Substitutions in a nanobody directed at a PRC-barrel domain-containing protein

The surface covered by the nanobody (VHH) comprised an exposed β-strand, the charged and hydrophobic side chains around it, and nearby short helices and loops. It belonged to a PRC-barrel domain-containing protein from the DPANN group. All structures and effects on binding came from a computational model's assessment of the interface, and none was measured.

Target sequence: MLKIKKISEMIGMKVFTDSGEFFGEIEEANLLDNKIESWRMRVARESNVSSFLGGARGIIVPHQFVKSVGDVVIISKAAIPSASSEESDEII

Starting binder sequence: QLQLVESGGGLVQAGGSLRLSCTASGSAYRMGWFRQGPGKEREFVAYIDVGSGSTYYADSVKGRFTISRDNAKNTLYLQMNSLKSEDTAVYYCAAIIKGDVYSYVWGKGTRVTVSS

Here is the predicted structure of the unmutated complex.
């Protein structure tokens, strides 16, 4: 079955990792030439991953980390600096 | 600006080995390798978290490729063993840097050709 998704419909879609963790939402698509290159994703304050981002508002994720697009967007956890980011997210 | 310079690409026979290097001009939160085969989209290969040293591999390269980093030289390595024709690609070094958002920085790539 052929499914067409408009980029405008993707803005604000919820993003989850392939581990089932809520990340946040799609903010913007970036094109390079005639292809989608990456996605700007805002991290939600209520997400467990927000503490690992050290105050950054989100991440620009290369398109190849988008695993699926349905009612939500699924991304590979590998795209996100995550469980090992304790040293990169120092808290005073 | 962070710059990434790859080296070590070349022609190798199937079953052979090759080691790629990537030297970074500055600090990154994570470094890794992606590749793009002929007519294909760029795909993830492996990463290493700079602080913890934790690694992650795409399923297609697990057990054959090893990512490592020399902190003193600020250099990322990819040891590629048991190479297959499917591994033929341009290999790109990548780094995650932190700003208002995290973003990816890319090297220019190094070509790997695996002949059968």
């Amino acid at each position: 079955m052929l499914k067409i998704k408009k980029i405008s419909e993707m803005i604000g879609m919820k993003v989850f990792t392939d581990s089932g963790e809520f990340f946040g939402e799609i903010e913007e698509a970036n094109l390079l030439d005639n292809k989608i290159e990456s996605w700007r994703m805002r991290v939600a304050r209520e997400s467990n991953v927000s503490s690992f981002l050290g105050g950054a508002r989100g991440i620009i994720v290369p398109h190849q980390f988008v695993k699926s697009v349905g009612d939500v967007v699924i991304i590979s956890k590998a795209a996100i600096p995550s469980a090992s980011s304790e040293e990169s997210d120092e808290i005073i | 600006q962070l710059q990434l310079v790859e080296s070590g690409g070349g022609l190798v026979q199937a079953g052979g080995s090759l080691r790629l290097s990537c030297t970074a001009s500055g600090s990154a939160y994570r470094m890794g390798w992606f590749r793009q085969g002929p007519g294909k989209e760029r795909e993830f290969v492996a990463y290493i978290d700079v602080g913890s040293g934790s690694t992650y591999y795409a399923d297609s390269v697990k057990g054959r490729f090893t990512i490592s980093r020399d902190n003193a030289k600020n250099t990322l390595y990819l040891q590629m063993n048991s190479l297959k024709s499917e591994d033929t690609a341009v290999y790109y070094c990548a780094a995650i840097i932190k700003g208002d958002v995290y973003s990816y920085v890319w090297g220019k790539g190094t070509r790997v050709t695996v002949s059968s």

In the starting model, the binder's third complementarity-determining region (CDR3) paired its backbone with target Arg57, Gly58 and Ile60. Binder framework residues covered target Pro62, Phe65 and Ala78. Each mutant was made from, and compared with, the running best, initially this starting design.

1. The CDR3 substitutions I96Y and D100E were together predicted to be damaging. Binder Ile96 had only grazed target Ala79 and Pro81, whereas Tyr96 lay against Ile59 and Pro81 and hydrogen-bonded to the backbone of Ile60 and Ala79. Binder Glu100 preserved the aspartate's salt bridges to target Arg40 and Arg57. However, binder Val101 lost contact with those arginines, and binder Tyr104 lost its hydrogen bond to target Ala79. The larger side chains may have disturbed their neighbours, although neither could be blamed alone.

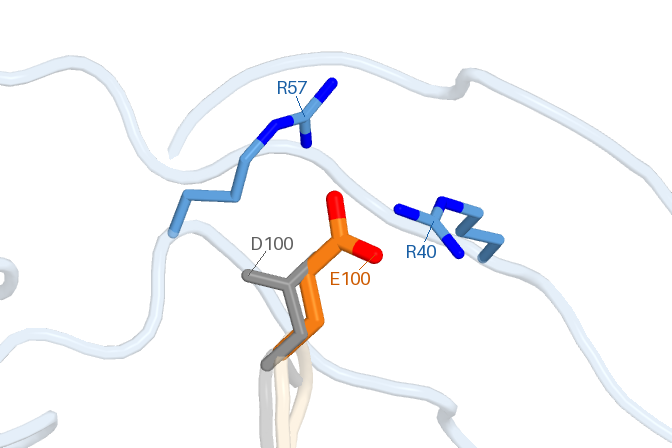
D100E is shown with target Arg40 and Arg57, with the old side chain in gray, the new one in orange and target residues in blue. Only one of the repeated predictions is pictured each time, with dashes for its possible hydrogen bonds; a bond that most other predictions lack is treated as absent in the text.

2. With G99V, in CDR3, the modelled interface deteriorated sharply. Binder Gly99 had made only glancing contact with target Ala56, yet the mutant could not be placed reliably on the target. Glycine allows backbone angles that are unfavorable for β-branched valine, so the loop may have needed it in order to turn.

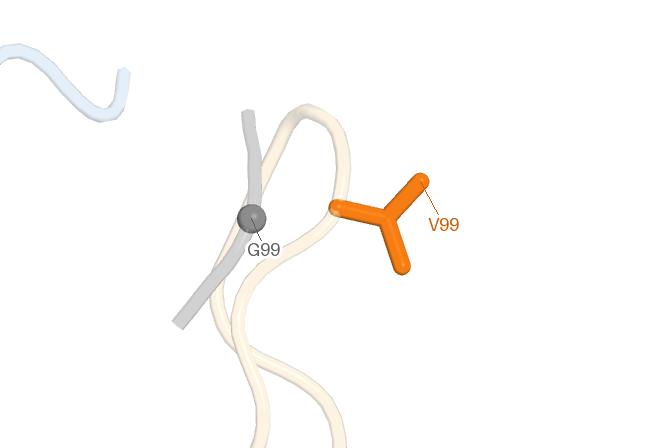
G99V is shown with no target residue near enough to be drawn.

3. The Y102T mutant was far less likely to bind, by the model. Binder Tyr102 had rested among target Leu53, Ala56, Ile59 and Pro81, hydrogen-bonding to the Leu53 backbone while its own backbone paired with Gly58 and Ile60. No dependable binding arrangement emerged with threonine, which was probably too short to fill this hydrophobic site.

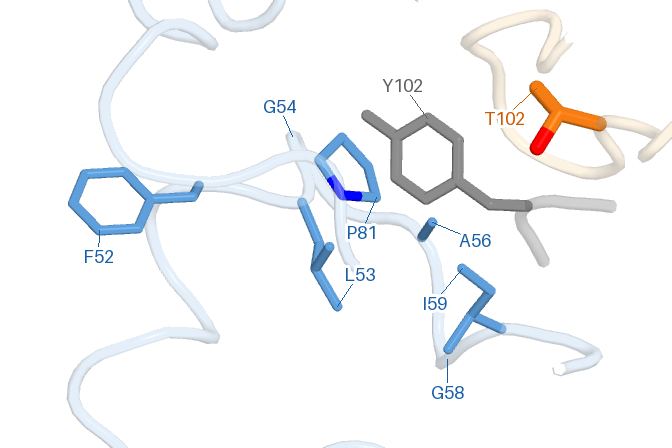
Y102T is laid onto the earlier design's pose, among target residues including Leu53, Ala56, Ile59 and Pro81.

4. G51N, in CDR2, was predicted to be tolerated, with essentially no change. Binder Gly51 had brushed target Glu87, and Asn51 formed no persistent contact, consistent with a peripheral position. The substitution was not carried forward.

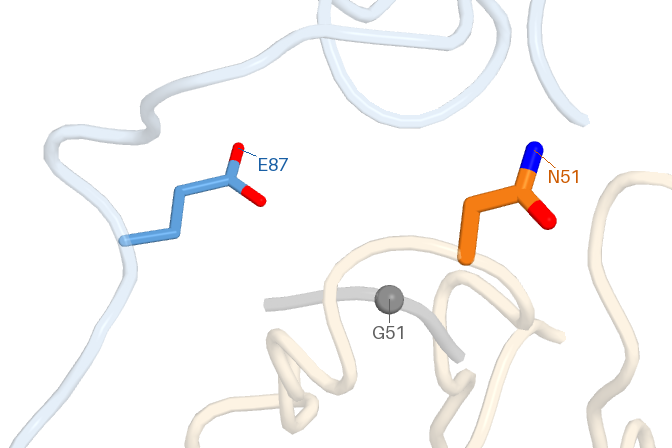
G51N is shown beside target Glu87.

5. Combining D49N with Y102E was predicted to be severely damaging. Binder Asp49, in CDR2, had no stable target contact to lose, whereas Tyr102 had occupied the hydrophobic site, and the model found no convincing placement for the mutant. Putting a carboxylate among nonpolar side chains was the likelier cause, in line with mutant 3, but a contribution from D49N could not be excluded.

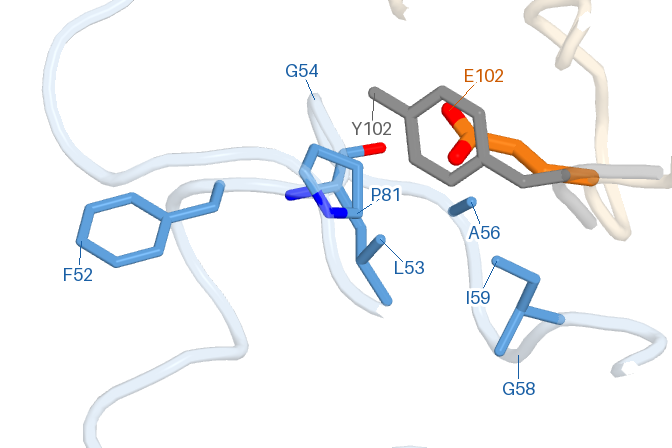
Y102E is shown with target residues including Leu53, Ala56, Ile59 and Pro81.

6. The modelled interface deteriorated with Y56N, on the flank of CDR2. The ring of binder Tyr56 had covered Ala78 in a target helix, while Asn56 made no lasting contact. Binder Asp100 also lost its close packing against target Arg57. A small polar amide was presumably a poor replacement for a ring over the alanine's methyl group.

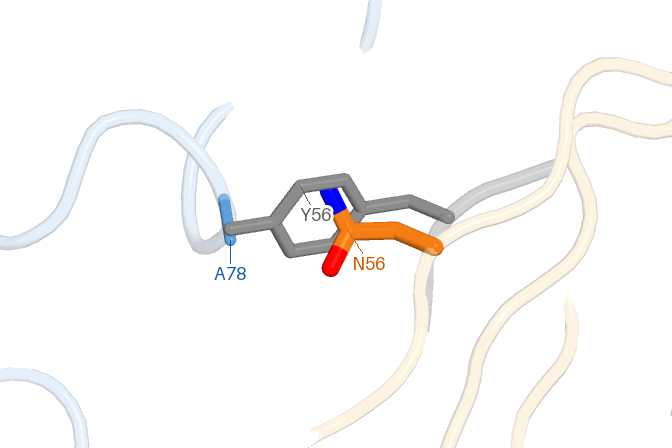
Y56N is shown beside target Ala78.

7. R30W, in CDR1, made binding less likely, by the model. Binder Arg30 had donated hydrogen bonds to the backbone of target Ala78 and Ile80, and Trp30 exchanged these for packing against Pro81 and Ser82. The rigid, bulky indole may have fitted poorly beside this target loop. The starting design remained the running best.

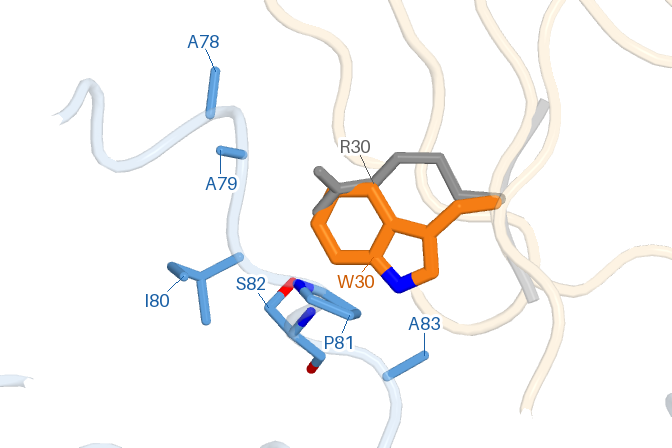
R30W is shown with the target segment from Ala78 to Ala83.

8. V101Y, in CDR3, was predicted to be advantageous. Binder Val101 had contacted target Arg40, Arg57, Gly58 and Ile60. Tyr101 kept these partners, reached Ile59 and hydrogen-bonded to Glu27, although binder Tyr104 lost its hydrogen bond to the target Ala79 backbone. Tyrosine appeared to suit this mixed surface, offering a ring to the arginine and isoleucine side chains and a hydroxyl to the carboxylate. The mutant became the running best.

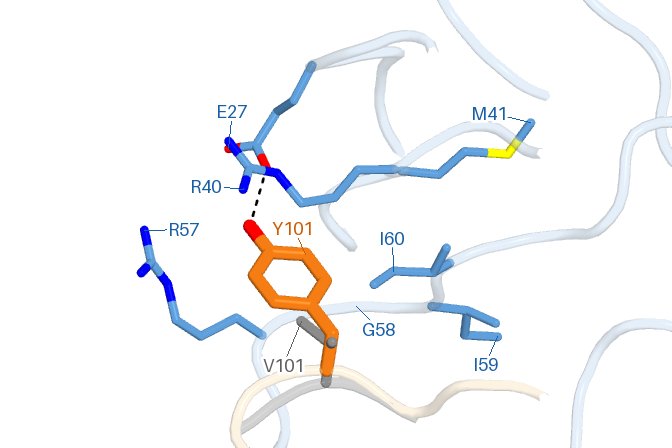
V101Y is shown with target residues including Glu27, Arg40, Arg57, Ile59 and Ile60.

9. With I96L, the modelled interface improved. In the running best, binder Ile96 had sat against target Pro81. Leu96 met it only lightly, and binder Tyr102 lost its hydrogen bond to the target Leu53 backbone, so the contacts did not explain the gain. I96L was carried forward alongside V101Y.

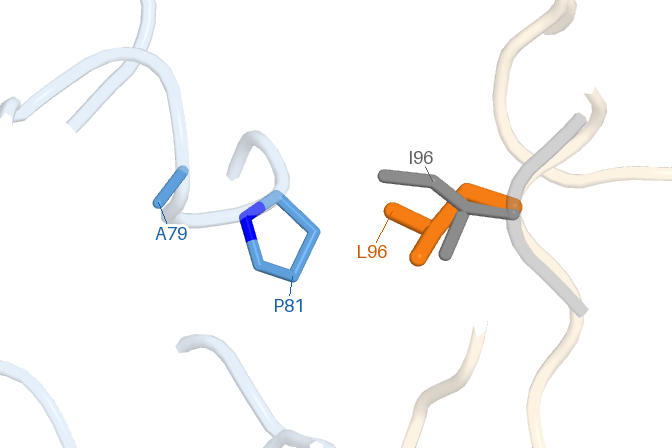
I96L is shown with target Ala79 and Pro81.

10. The mutant carrying S54D and L96P was less likely to bind, by the model. Binder position 54, in CDR2, made no sustained contact as either serine or aspartate, and Pro96 gave up the leucine's light contact with target Pro81. Proline restricts the backbone and lacks an amide hydrogen, so it may have distorted the base of CDR3, but its effect was not separated from that of the added charge.

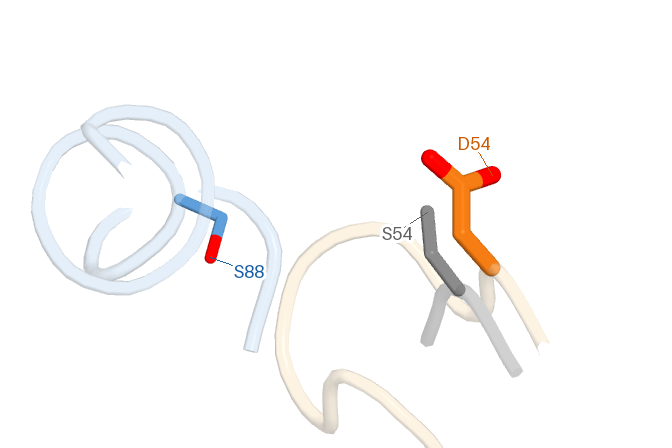
S54D is shown beside target Ser88.

11. Y56W together with Y101S caused a large deterioration of the modelled interface. Binder Tyr56 had covered target Ala78, and binder Tyr101 had spanned the patch around target Glu27, Arg40 and Ile60. The mutant's position was too uncertain for new contacts to be assigned. Serine probably left that patch uncovered, though tryptophan may also have crowded the helix.

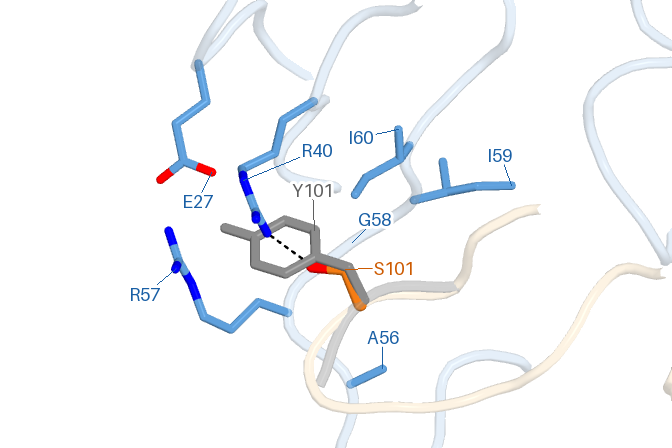
Y101S is shown with target residues including Glu27, Arg40, Arg57 and Ile60.

12. Y101V, which restored the starting residue while retaining Leu96, was predicted to be damaging. Binder Val101 still met target Arg40, Arg57, Gly58 and Ile60, but lacked the tyrosine's contact with Ile59 and hydrogen bond to Glu27. This mirrored mutant 8 and supported the inference that the tyrosine's reach mattered.

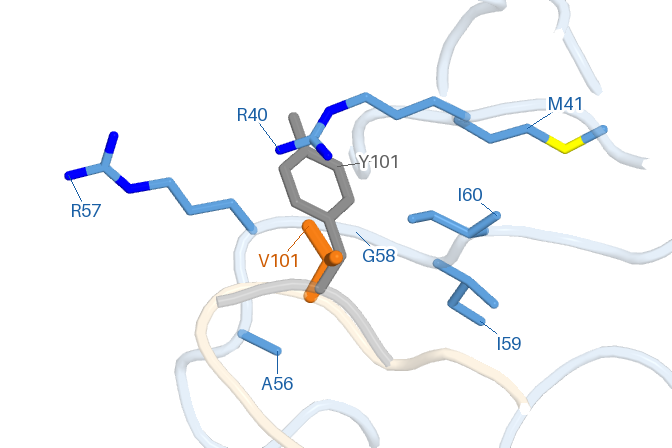
Y101V is shown with target residues including Arg40, Arg57, Ile59 and Ile60.

13. By the model, Y101Q made binding much less likely. Binder Gln101 kept contact with target Arg40, Arg57 and Gly58 but lost Glu27, Ile59 and Ile60. Elsewhere, binder Tyr104 regained its hydrogen bond to the target Ala79 backbone, and binder Arg42 no longer lay against target Gln64. The penalty exceeded that for valine, suggesting that position 101 needed hydrophobic surface as well as length.

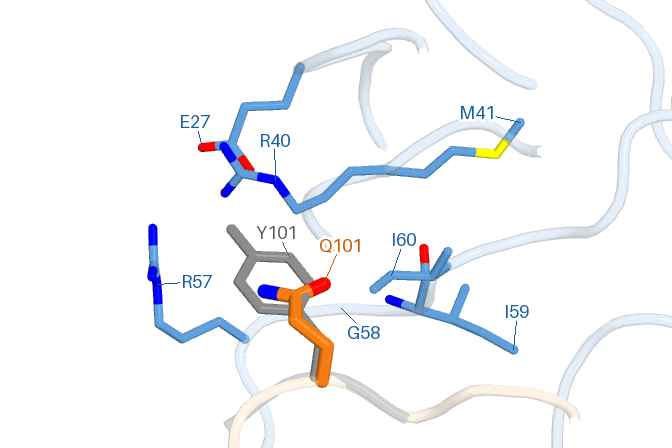
Y101Q is shown with target residues including Glu27, Arg40, Arg57, Ile59 and Ile60.

14. R30G and Y102F were together predicted to be highly advantageous. Binder Gly30 gave up the arginine's hydrogen bonds to target Ala78 and Ile80, while binder Phe102 retained the tyrosine's hydrophobic contacts and backbone pairing. The nanobody shifted on the target, bringing binder Tyr47 against target Phe65, binder Leu96 against target Pro81, and binder Asp49 into a hydrogen bond with the target Ser82 backbone. Removing the arginine may have allowed closer seating, and phenylalanine may have better suited the nonpolar site, but neither substitution was tested alone. Both entered the running best.

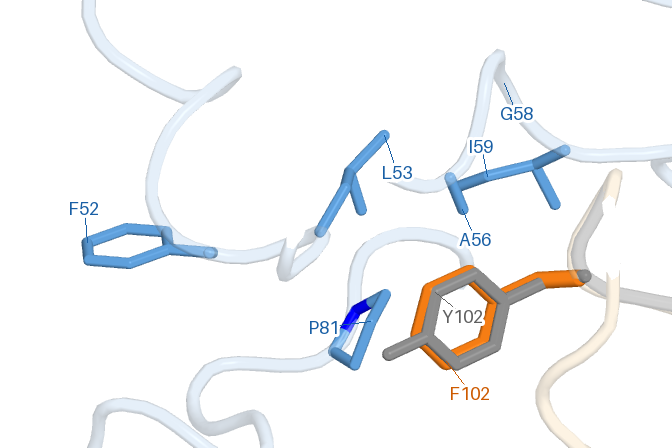
Y102F is shown with target residues including Leu53, Ala56, Ile59 and Pro81.

15. When S52T and L96R were introduced, the modelled interface deteriorated. Binder Ser52, in CDR2, had hydrogen-bonded to target Ser82, which Thr52 scarcely reached. Binder Arg96 stayed against target Pro81 and added hydrogen bonds to the Ala78 and Ala79 backbone, while binder Tyr29 lost its packing with that proline. The lost contacts, the cost of partly burying a charge, or both may have outweighed the new bonds.

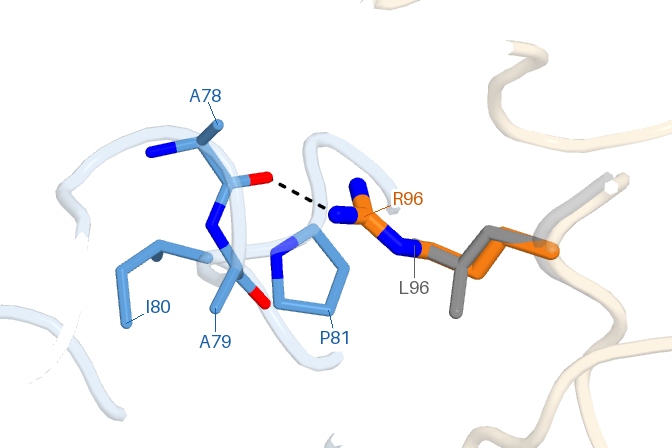
L96R is shown with target Ala78, Ala79, Ile80 and Pro81.

16. Y29H combined with Y101K was predicted to be strongly damaging. In CDR1, binder His29 traded the tyrosine's contact with target Pro81 for a hydrogen bond to target Asp89. Binder Lys101 formed a salt bridge with target Glu27, but lost contact with Arg57 and Ile59 and brought its positive charge close to Arg40. Repulsion and reduced aromatic packing were plausible causes, though the share of each substitution was unresolved.

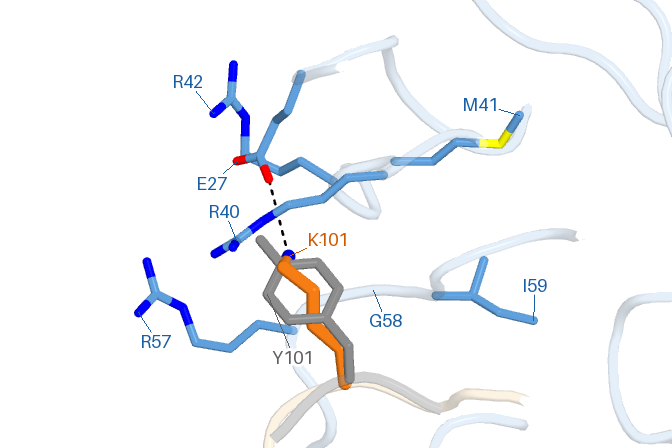
Y101K is shown with target residues including Glu27, Arg40, Arg57 and Ile59.

The best design overall was mutant 14, which carried R30G, I96L, V101Y and Y102F. Its interface was predicted with confidence, and by the model it was far more likely to bind than the starting design.

Final binder sequence: QLQLVESGGGLVQAGGSLRLSCTASGSAYGMGWFRQGPGKEREFVAYIDVGSGSTYYADSVKGRFTISRDNAKNTLYLQMNSLKSEDTAVYYCAALIKGDYFSYVWGKGTRVTVSS

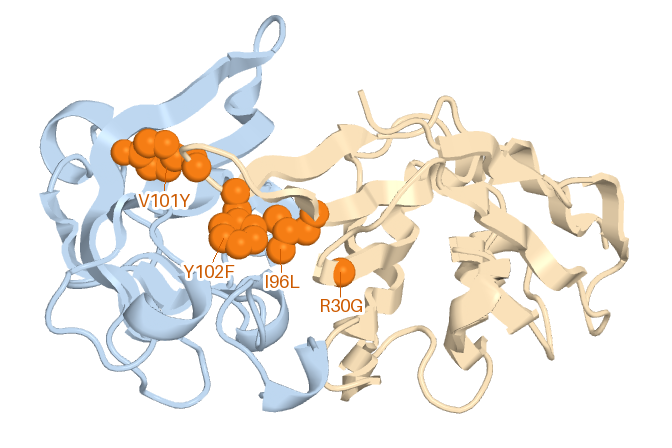
The whole final complex is shown with the target in pale blue, the binder in pale orange and the side chains that differ from the start as orange spheres.

Taken together, the predictions favored a CDR3 that paired its backbone with target Arg57, Gly58 and Ile60 and presented adjacent aromatic side chains. Binder position 101 was best served by tyrosine, which covered arginine and isoleucine side chains while reaching target Glu27. Position 102 called for a ring in the site formed by target Leu53, Ala56, Ile59 and Pro81, with no hydroxyl needed when accompanied by Gly30. Glycine was preferred at binder position 99 and leucine at 96, and Asp100 supplied a salt bridge to target Arg57.

Around this core, the favored design covered target Pro62 and Phe65 with the binder's aromatic Phe34, Phe44, Tyr47, Tyr104 and Trp106. It also placed binder Tyr56 on target Ala78 and binder Tyr29 on target Pro81, with the small polar Asp49 and Ser52 hydrogen-bonded to target Ser82. The predictions argued against valine at binder position 99, valine or glutamine at 101, threonine at 102, asparagine at 56 and tryptophan at 30. On the weaker evidence of paired substitutions, they also disfavored serine or lysine at 101, glutamate at 102, and tyrosine, proline or arginine at 96. On this surface, they generally favored well-fitted aromatic and hydrophobic side chains over polar bonds gained at the expense of packing.